Mutating an antibody Fv against an XRE family transcriptional regulator

The target is an XRE family transcriptional regulator from Burkholderiales: MAKRASYRDHHRMQRVSGKRDDAGHLAAIGATVRARRLEFGVSQEALALLTGIDRSHMGRIERGQRNLTILNLIRIADALNISPSKLLKSSGL

The starting Fv, numbered sequentially along each of VH and VL, is: VH: EVQLVESGGGLVQPGGSLRLSCAASGFTFDLDDMNWVRQAPGKGLEWVSWIDNEGSKTYYADSVKGRFTISRDNAKNSLSLQMNSLRDEDTAVYYCAREMTVAGIRSLNVWGQGTTVTVSS VL: DIQMTQSPSSVSASVGDRVTITCRASQGIGKNLAWYQQKPGKAPKFLIYAASLLKSGVPSRFSGSGSGTDFTLTISSLQPEDFATYYCLQGYELPYTFGGGTKVEIK

The two are predicted to dock like this:
């Protein structure tokens, strides 16, 4: 079997960006998450810890600057005791 | 802002009845379970009753079971506690409290300022 | 029912002192422990949830720790506004139960 020729290149983790949010959906979802979190008095860092989502990603999600995965949406909704469908509906979706 | 405002307290004789109300504002009331907590003069906090967000399940402290009834009206954003067969030991400040559930962990995060019930001959 | 044993029942302390309050649950409750501060004539103020997470706006001199049965609230440097009664609450199972309270008062 041929030896591995190079280990120097490392594919950067693709960061999910909010720059393709033409209808403002990510911004609306982020605002709903932020509002519910603030209603409970839970910090972004605490919510990140409780969801297992990276703290910097949580901040971007709340600002509409990250296209969050459906699984992360479900984790956030679960942590904030609101169904994913109700969270989306409150976001105008 | 999230607010809870209790009303309906007063002076009542033993064996009497009172109905307490709690008006909720600033949050989506029907998402959250609700509680009553009381505090007798000079004493600690005592949990009294719980109702789930839909009003379908209830739970009571043994000291009030059969005498008190918790209910909610989600259309009016109100919580109630019907108190019957009142006794001297029911004298307390009664608080309504909103239950916060975060990642399955429950606590009482918002409290009203309380309403005073005095049971005295 | 889960019994919450809170100690001490009172503590006399000076401004700047480190104050430690404990709660012990009669059975394992994981991290389902909250802490409250109450001043005379006022409703309880929510401080800590999940044993160790501070509610937003609570000063960093407050900290909570513990899991299972043994829990601690610490005030690292007591301030004049911290003289109050502190309660723990288990939210693990109904009926929810409070500790007996700890009064922190001026020495």

Every structure and binding outcome here is a computed prediction, untested by experiment.

What happens when the starting design takes VH V102I and VL K55Q?

Prediction: The variant is predicted to bind better and becomes the baseline. In CDR-H3, VH I102 keeps valine's contacts with target F40 and L50 and also reaches V42 and L80, apparently filling a hydrophobic patch more completely. In CDR-L2, VL Q55 still lies against target G41 and adds a hydrogen bond to the F40 backbone, while VL S56 loses one to G41. Either mutation could supply the gain.

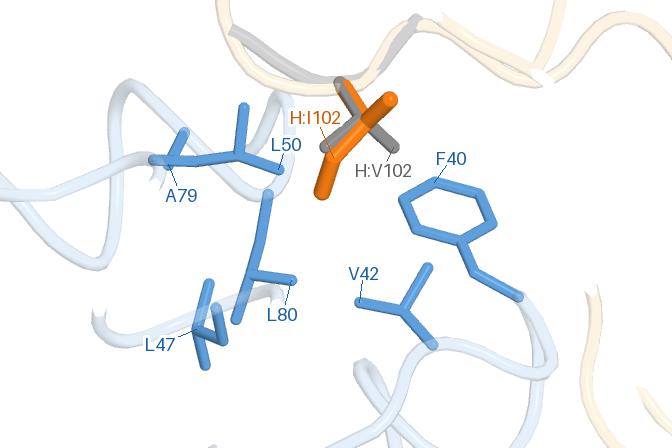
VH V102I is shown near target F40, V42, L50 and L80, with the old side chain gray, the new one orange and the target's residues blue. Dashes in these pictures mark polar contacts in a single prediction; the text counts only contacts that most of the models share.

How does the design fare with VH I102V, VH A103M and VL Q55M?

Prediction: Predicted affinity is far lower. The baseline has VH I102 on the hydrophobic patch, VH A103 against target L50 and VL Q55 bonded to the target backbone. The variant cannot be placed reliably, so what becomes of these contacts is unknown.

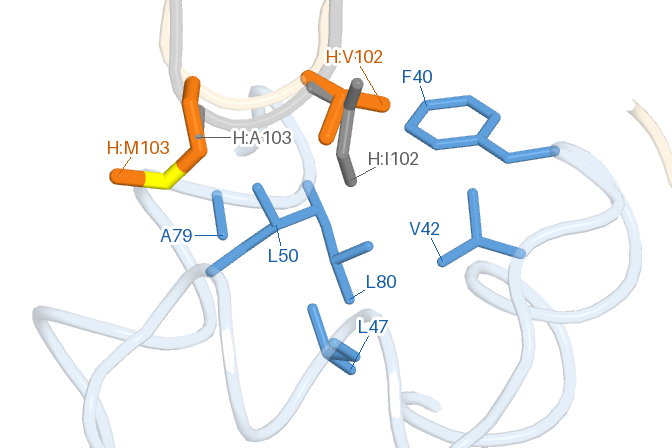
VH I102V and A103M appear with target F40, V42, L50 and A79.

What about VH M100V together with VH I102F?

Prediction: This pair is predicted to bind much worse. Both original side chains touch target F40, and the variant has no dependable pose. Shortening one and enlarging the other may spoil the fit around that ring.

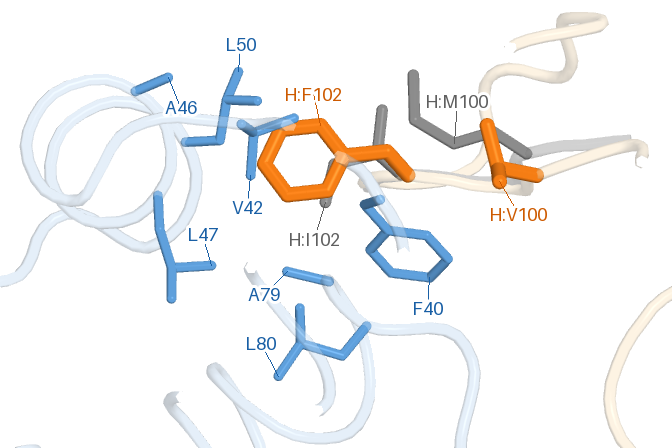
VH M100V and I102F are drawn beside target F40, V42 and L50.

Suppose VH I102V and VH A103M are made while VL Q55 stays. What follows?

Prediction: Predicted affinity is again far lower. VH V102 holds target F40 and L50 but lets go of V42 and L80. VH M103 keeps alanine's contact with target L50 and its backbone hydrogen bond to A79, and also presses against A79. Lost packing, added bulk or both may be responsible.

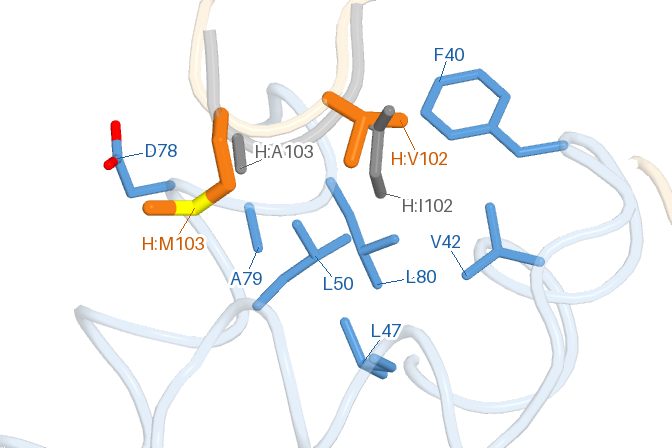
VH I102V and A103M are seen with target F40, L50, A79 and L80.

What do VH T28D, G104R and L108I do together?

Prediction: Predicted affinity is higher, and all three enter the baseline. Where glycine had no lasting contact, VH R104 forms a salt bridge with target D78. VH D28, in CDR-H1, grazes target E39 as threonine did and now brushes K86, while VH position 108 makes no steady contact either way. The new charge pair is a plausible cause, though it is not tested alone.

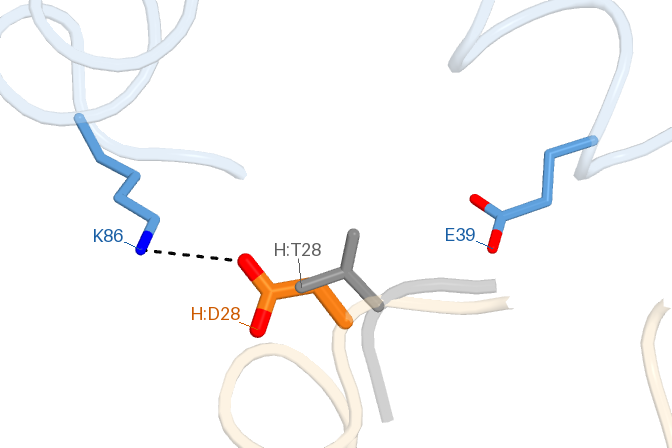
VH T28D is shown with target E39 and K86.

How does the interface respond to VH D28A and VH D32F?

Prediction: The variant is predicted to bind far worse. VH F32 reaches target F40 but gives up aspartate's salt bridge with R36, and VH A28 loses the faint contacts with target E39 and K86. VH L31 also comes away from target R36, I82 and K86, suggesting that these acidic residues help seat CDR-H1.

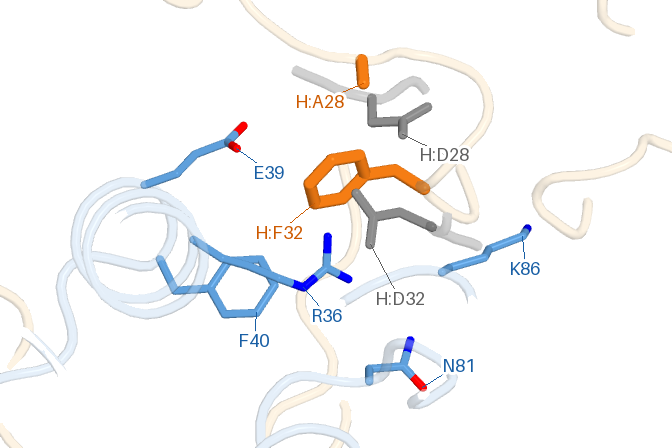
VH D28A and D32F appear near target R36, E39, F40 and K86.

What is the effect of VH F27K with VH A103W?

Prediction: Predicted affinity is much lower. VH W103 retains alanine's contacts and adds a hydrogen bond to the backbone of target L50. However, VH K27 loses a light touch on target E39, and VH R98 leaves target F40. The large ring may shift CDR-H3, but its effect cannot be separated from the lysine's.

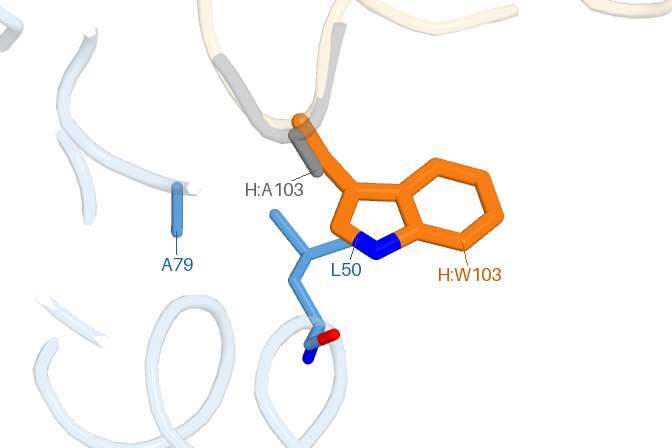
VH A103W is drawn with target L50 and A79.

Where do VH D28T and VL Q55F take the design?

Prediction: It is predicted to bind worse. VL F55 stays against target G41, but its side chain cannot make glutamine's hydrogen bond to the F40 backbone, and VH I102 slips off target L80. New hydrogen bonds from VH T28 and R98 to target E39, and from VH N109 to target F40, apparently do not compensate.

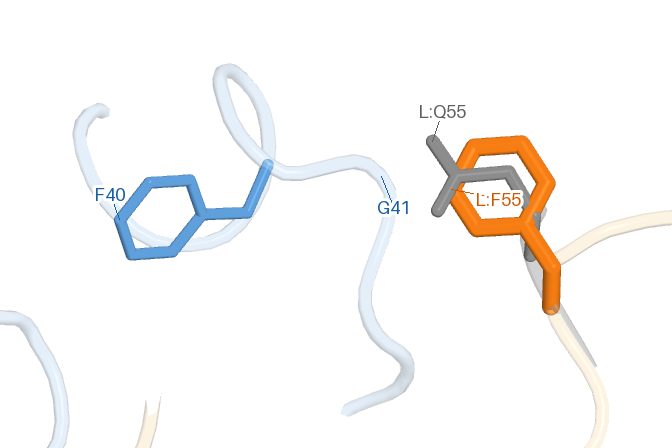
VL Q55F is shown beside target F40 and G41.

What if VH A103F is paired with the framework mutation VL Y49L?

Prediction: The result is a far lower predicted affinity. VH F103 keeps alanine's contacts and adds packing against target A79, whereas VL L49 only skims target V42, where tyrosine rested. VH R98 loses target F40 and VH I102 loses target L80, so the hydrophobic center seems to loosen despite new hydrogen bonds elsewhere.

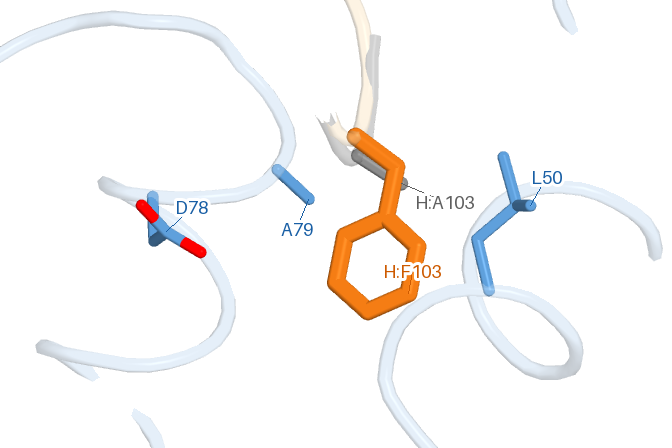
VH A103F appears with target L50, D78 and A79.

How do VH R104F and VL Q55M compare with the baseline?

Prediction: This variant is predicted to bind much worse. VH F104 lies against target D78 without the salt bridge, and VL M55 against target G41 without the hydrogen bond to F40. VH I102 also parts from target L80. Nonpolar contact looks like a poor substitute where the target offers a charge or a backbone partner.

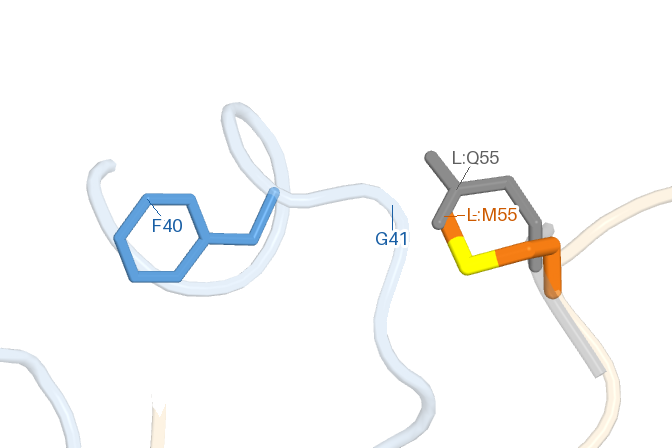
VL Q55M is drawn next to target F40 and G41.

What comes of combining VH T101S, VH I102V and VL Q55M?

Prediction: Predicted affinity is far lower. VH S101 touches target N81 as threonine did. VH V102 settles on target F40, where isoleucine covered V42, L50 and L80, and VL M55 lacks the bond to the target backbone. These losses seem likelier causes than the serine.

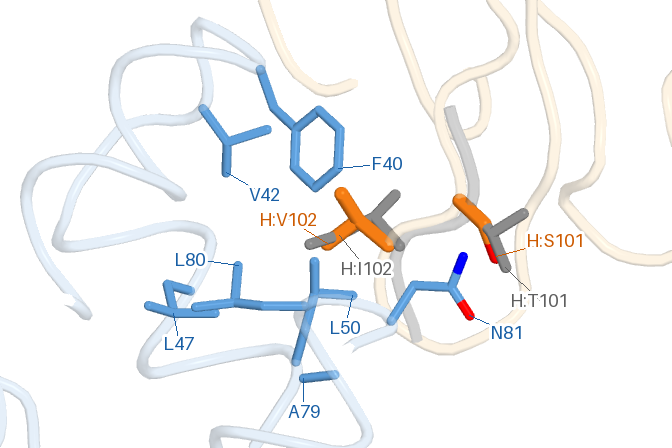
VH T101S and I102V are shown with target F40, V42, L50, L80 and N81.

And what of VH D28T, I102V and R104G, which restore starting residues?

Prediction: The design is predicted to bind far worse. VH G104 has no side chain to pair with target D78, VH V102 trades target V42, L50 and L80 for F40, and VH T28 no longer brushes target K86. The loss of charge pairing and of packing probably both count.

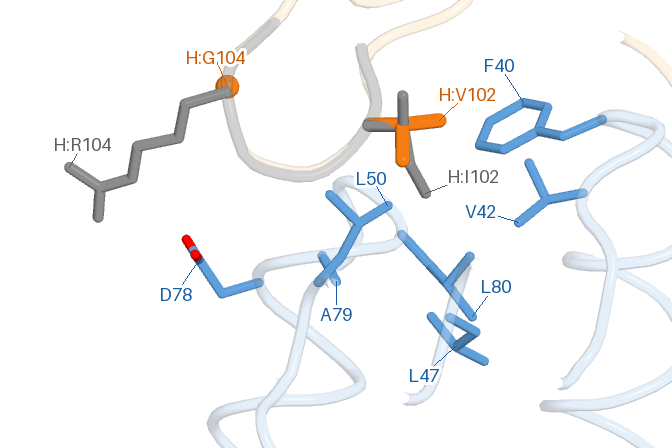
VH I102V and R104G appear among target F40, V42, L50, D78 and L80.

Which way do VH T101L and VL S56G move the design?

Prediction: Its predicted affinity is lower. VH L101 keeps the contact with target N81, to which the VH L31 backbone gains a hydrogen bond. VL G56 preserves the backbone hydrogen bond with target G41 but loses serine's packing there. That loss or leucine's shape could explain the decline.

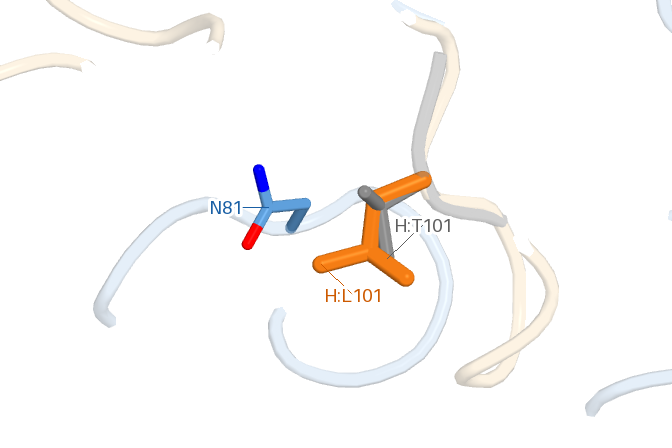
VH T101L is seen beside target N81.

What happens with VH R98K and VH T101I?

Prediction: The variant is predicted to bind better, and both mutations join the baseline. VH K98 keeps the salt bridge with target E39 and no longer sits close to the positive target R36, although it gives up contact with F40. VH I101 rests on target N81 as threonine did, and VH I102 loses target L80. Reduced repulsion may outweigh the lost packing, but isoleucine at VH 101 could also contribute.

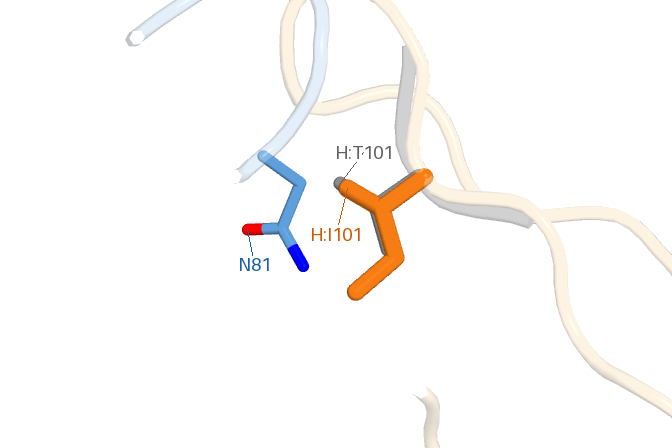
VH T101I is drawn with target N81.

How does the design take VH D28E and VH I102N?

Prediction: Predicted affinity is much lower. In the baseline, VH D28 now forms a salt bridge with target K86, and VH I102 covers target F40, V42 and L50. No reliable pose emerges for the variant. Since glutamate preserves the charge, a polar asparagine on the hydrophobic patch is the stronger suspect.

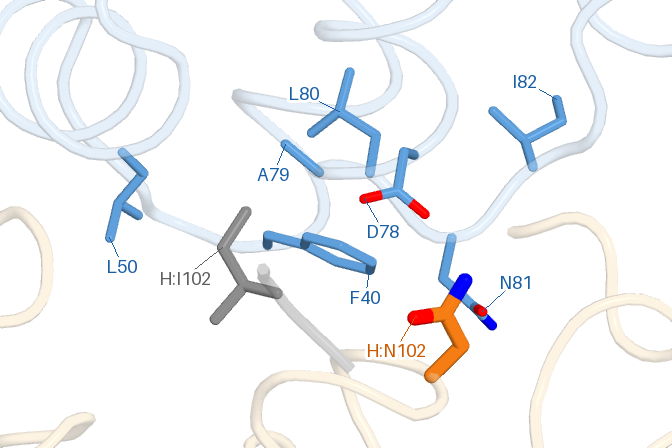
VH I102N, laid onto the baseline's pose, is shown with target F40, L50 and L80.

What do VH M100W, VH A103Y and VL Y49W bring?

Prediction: This combination is predicted to bind far worse. The original residues meet target F40, L50 and V42, respectively. Larger rings may crowd that surface, but the variant's placement is too uncertain to tell.

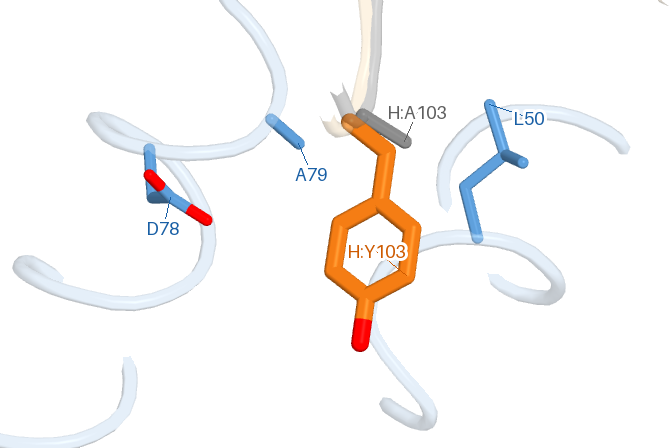
VH A103Y appears near target L50, D78 and A79.

What follows from VH D28S, I101F and N109S?

Prediction: A far lower affinity is predicted. VH S28 exchanges the salt bridge with target K86 for a hydrogen bond to E39, VH F101 stays on target N81, and VH S109 loses slight contacts with target E39 and F40. Although VH D30 picks up target K86, VH K98 loses its salt bridge with target E39, which may be the costlier change.

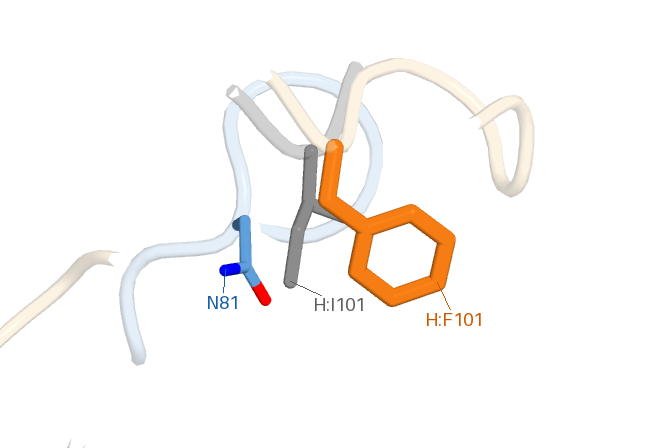
VH I101F is shown next to target N81.

How does VH D32G fare alongside VL L53H?

Prediction: The pair is predicted to bind worse. VH G32 escapes the like charge of target E39 but forfeits the salt bridge with R36, and VH L31 loses target R36 too. VL H53 only grazes target A46, L49 and L50, whereas leucine sat against L50. Either site could account for the drop.

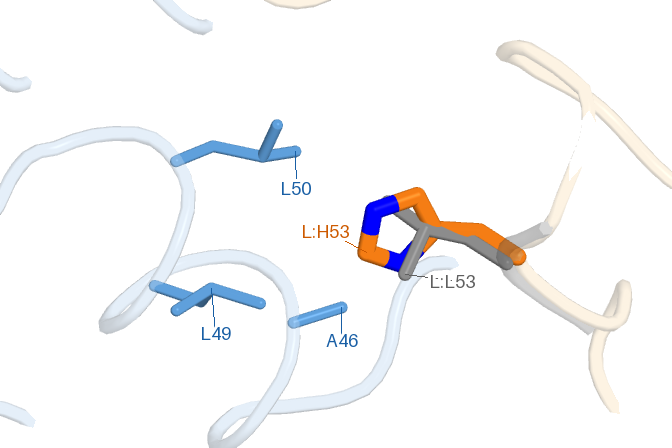
VL L53H is drawn with target A46, L49 and L50.

The best design overall carries VH T28D, R98K, T101I, V102I, G104R and L108I with VL K55Q, and is predicted to bind far better than the start, with a confidently modelled interface. Its sequence is: VH: EVQLVESGGGLVQPGGSLRLSCAASGFDFDLDDMNWVRQAPGKGLEWVSWIDNEGSKTYYADSVKGRFTISRDNAKNSLSLQMNSLRDEDTAVYYCAKEMIIARIRSINVWGQGTTVTVSS VL: DIQMTQSPSSVSASVGDRVTITCRASQGIGKNLAWYQQKPGKAPKFLIYAASLLQSGVPSRFSGSGSGTDFTLTISSLQPEDFATYYCLQGYELPYTFGGGTKVEIK

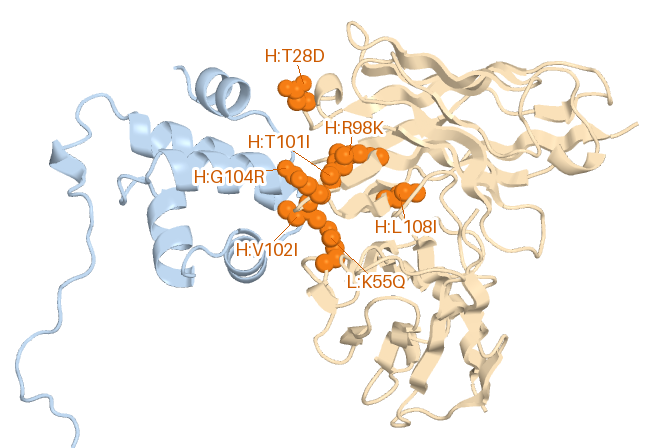
The whole final complex shows the target in pale blue and the binder in pale orange, with side chains that differ from the start as orange spheres.

What, then, does this target want from a binder? The mutations come in groups, so each preference is an inference. The predictions favor closely fitted hydrophobic cover for target F40, V42 and L50: isoleucine at VH 102, supported by VH M100, a small VH A103, and VL Y49 and L53.

Around that patch they favor complementary charges, with VH D32 facing target R36, VH K98 facing target E39, VH R104 facing target D78 and VH D28 facing target K86. The target backbone at F40 and G41 suits the polar VL Q55 and S56. VH L31 lies against target R36, I82 and K86, and VH I101 against target N81, though contacts do not distinguish the side chains tried at VH 101.

The predictions argue against combinations that shrink, enlarge or add polarity to VH I102, put bulk at VH 103, make VL 55 nonpolar or break the salt bridges. An extra contact elsewhere does not appear to repay those changes.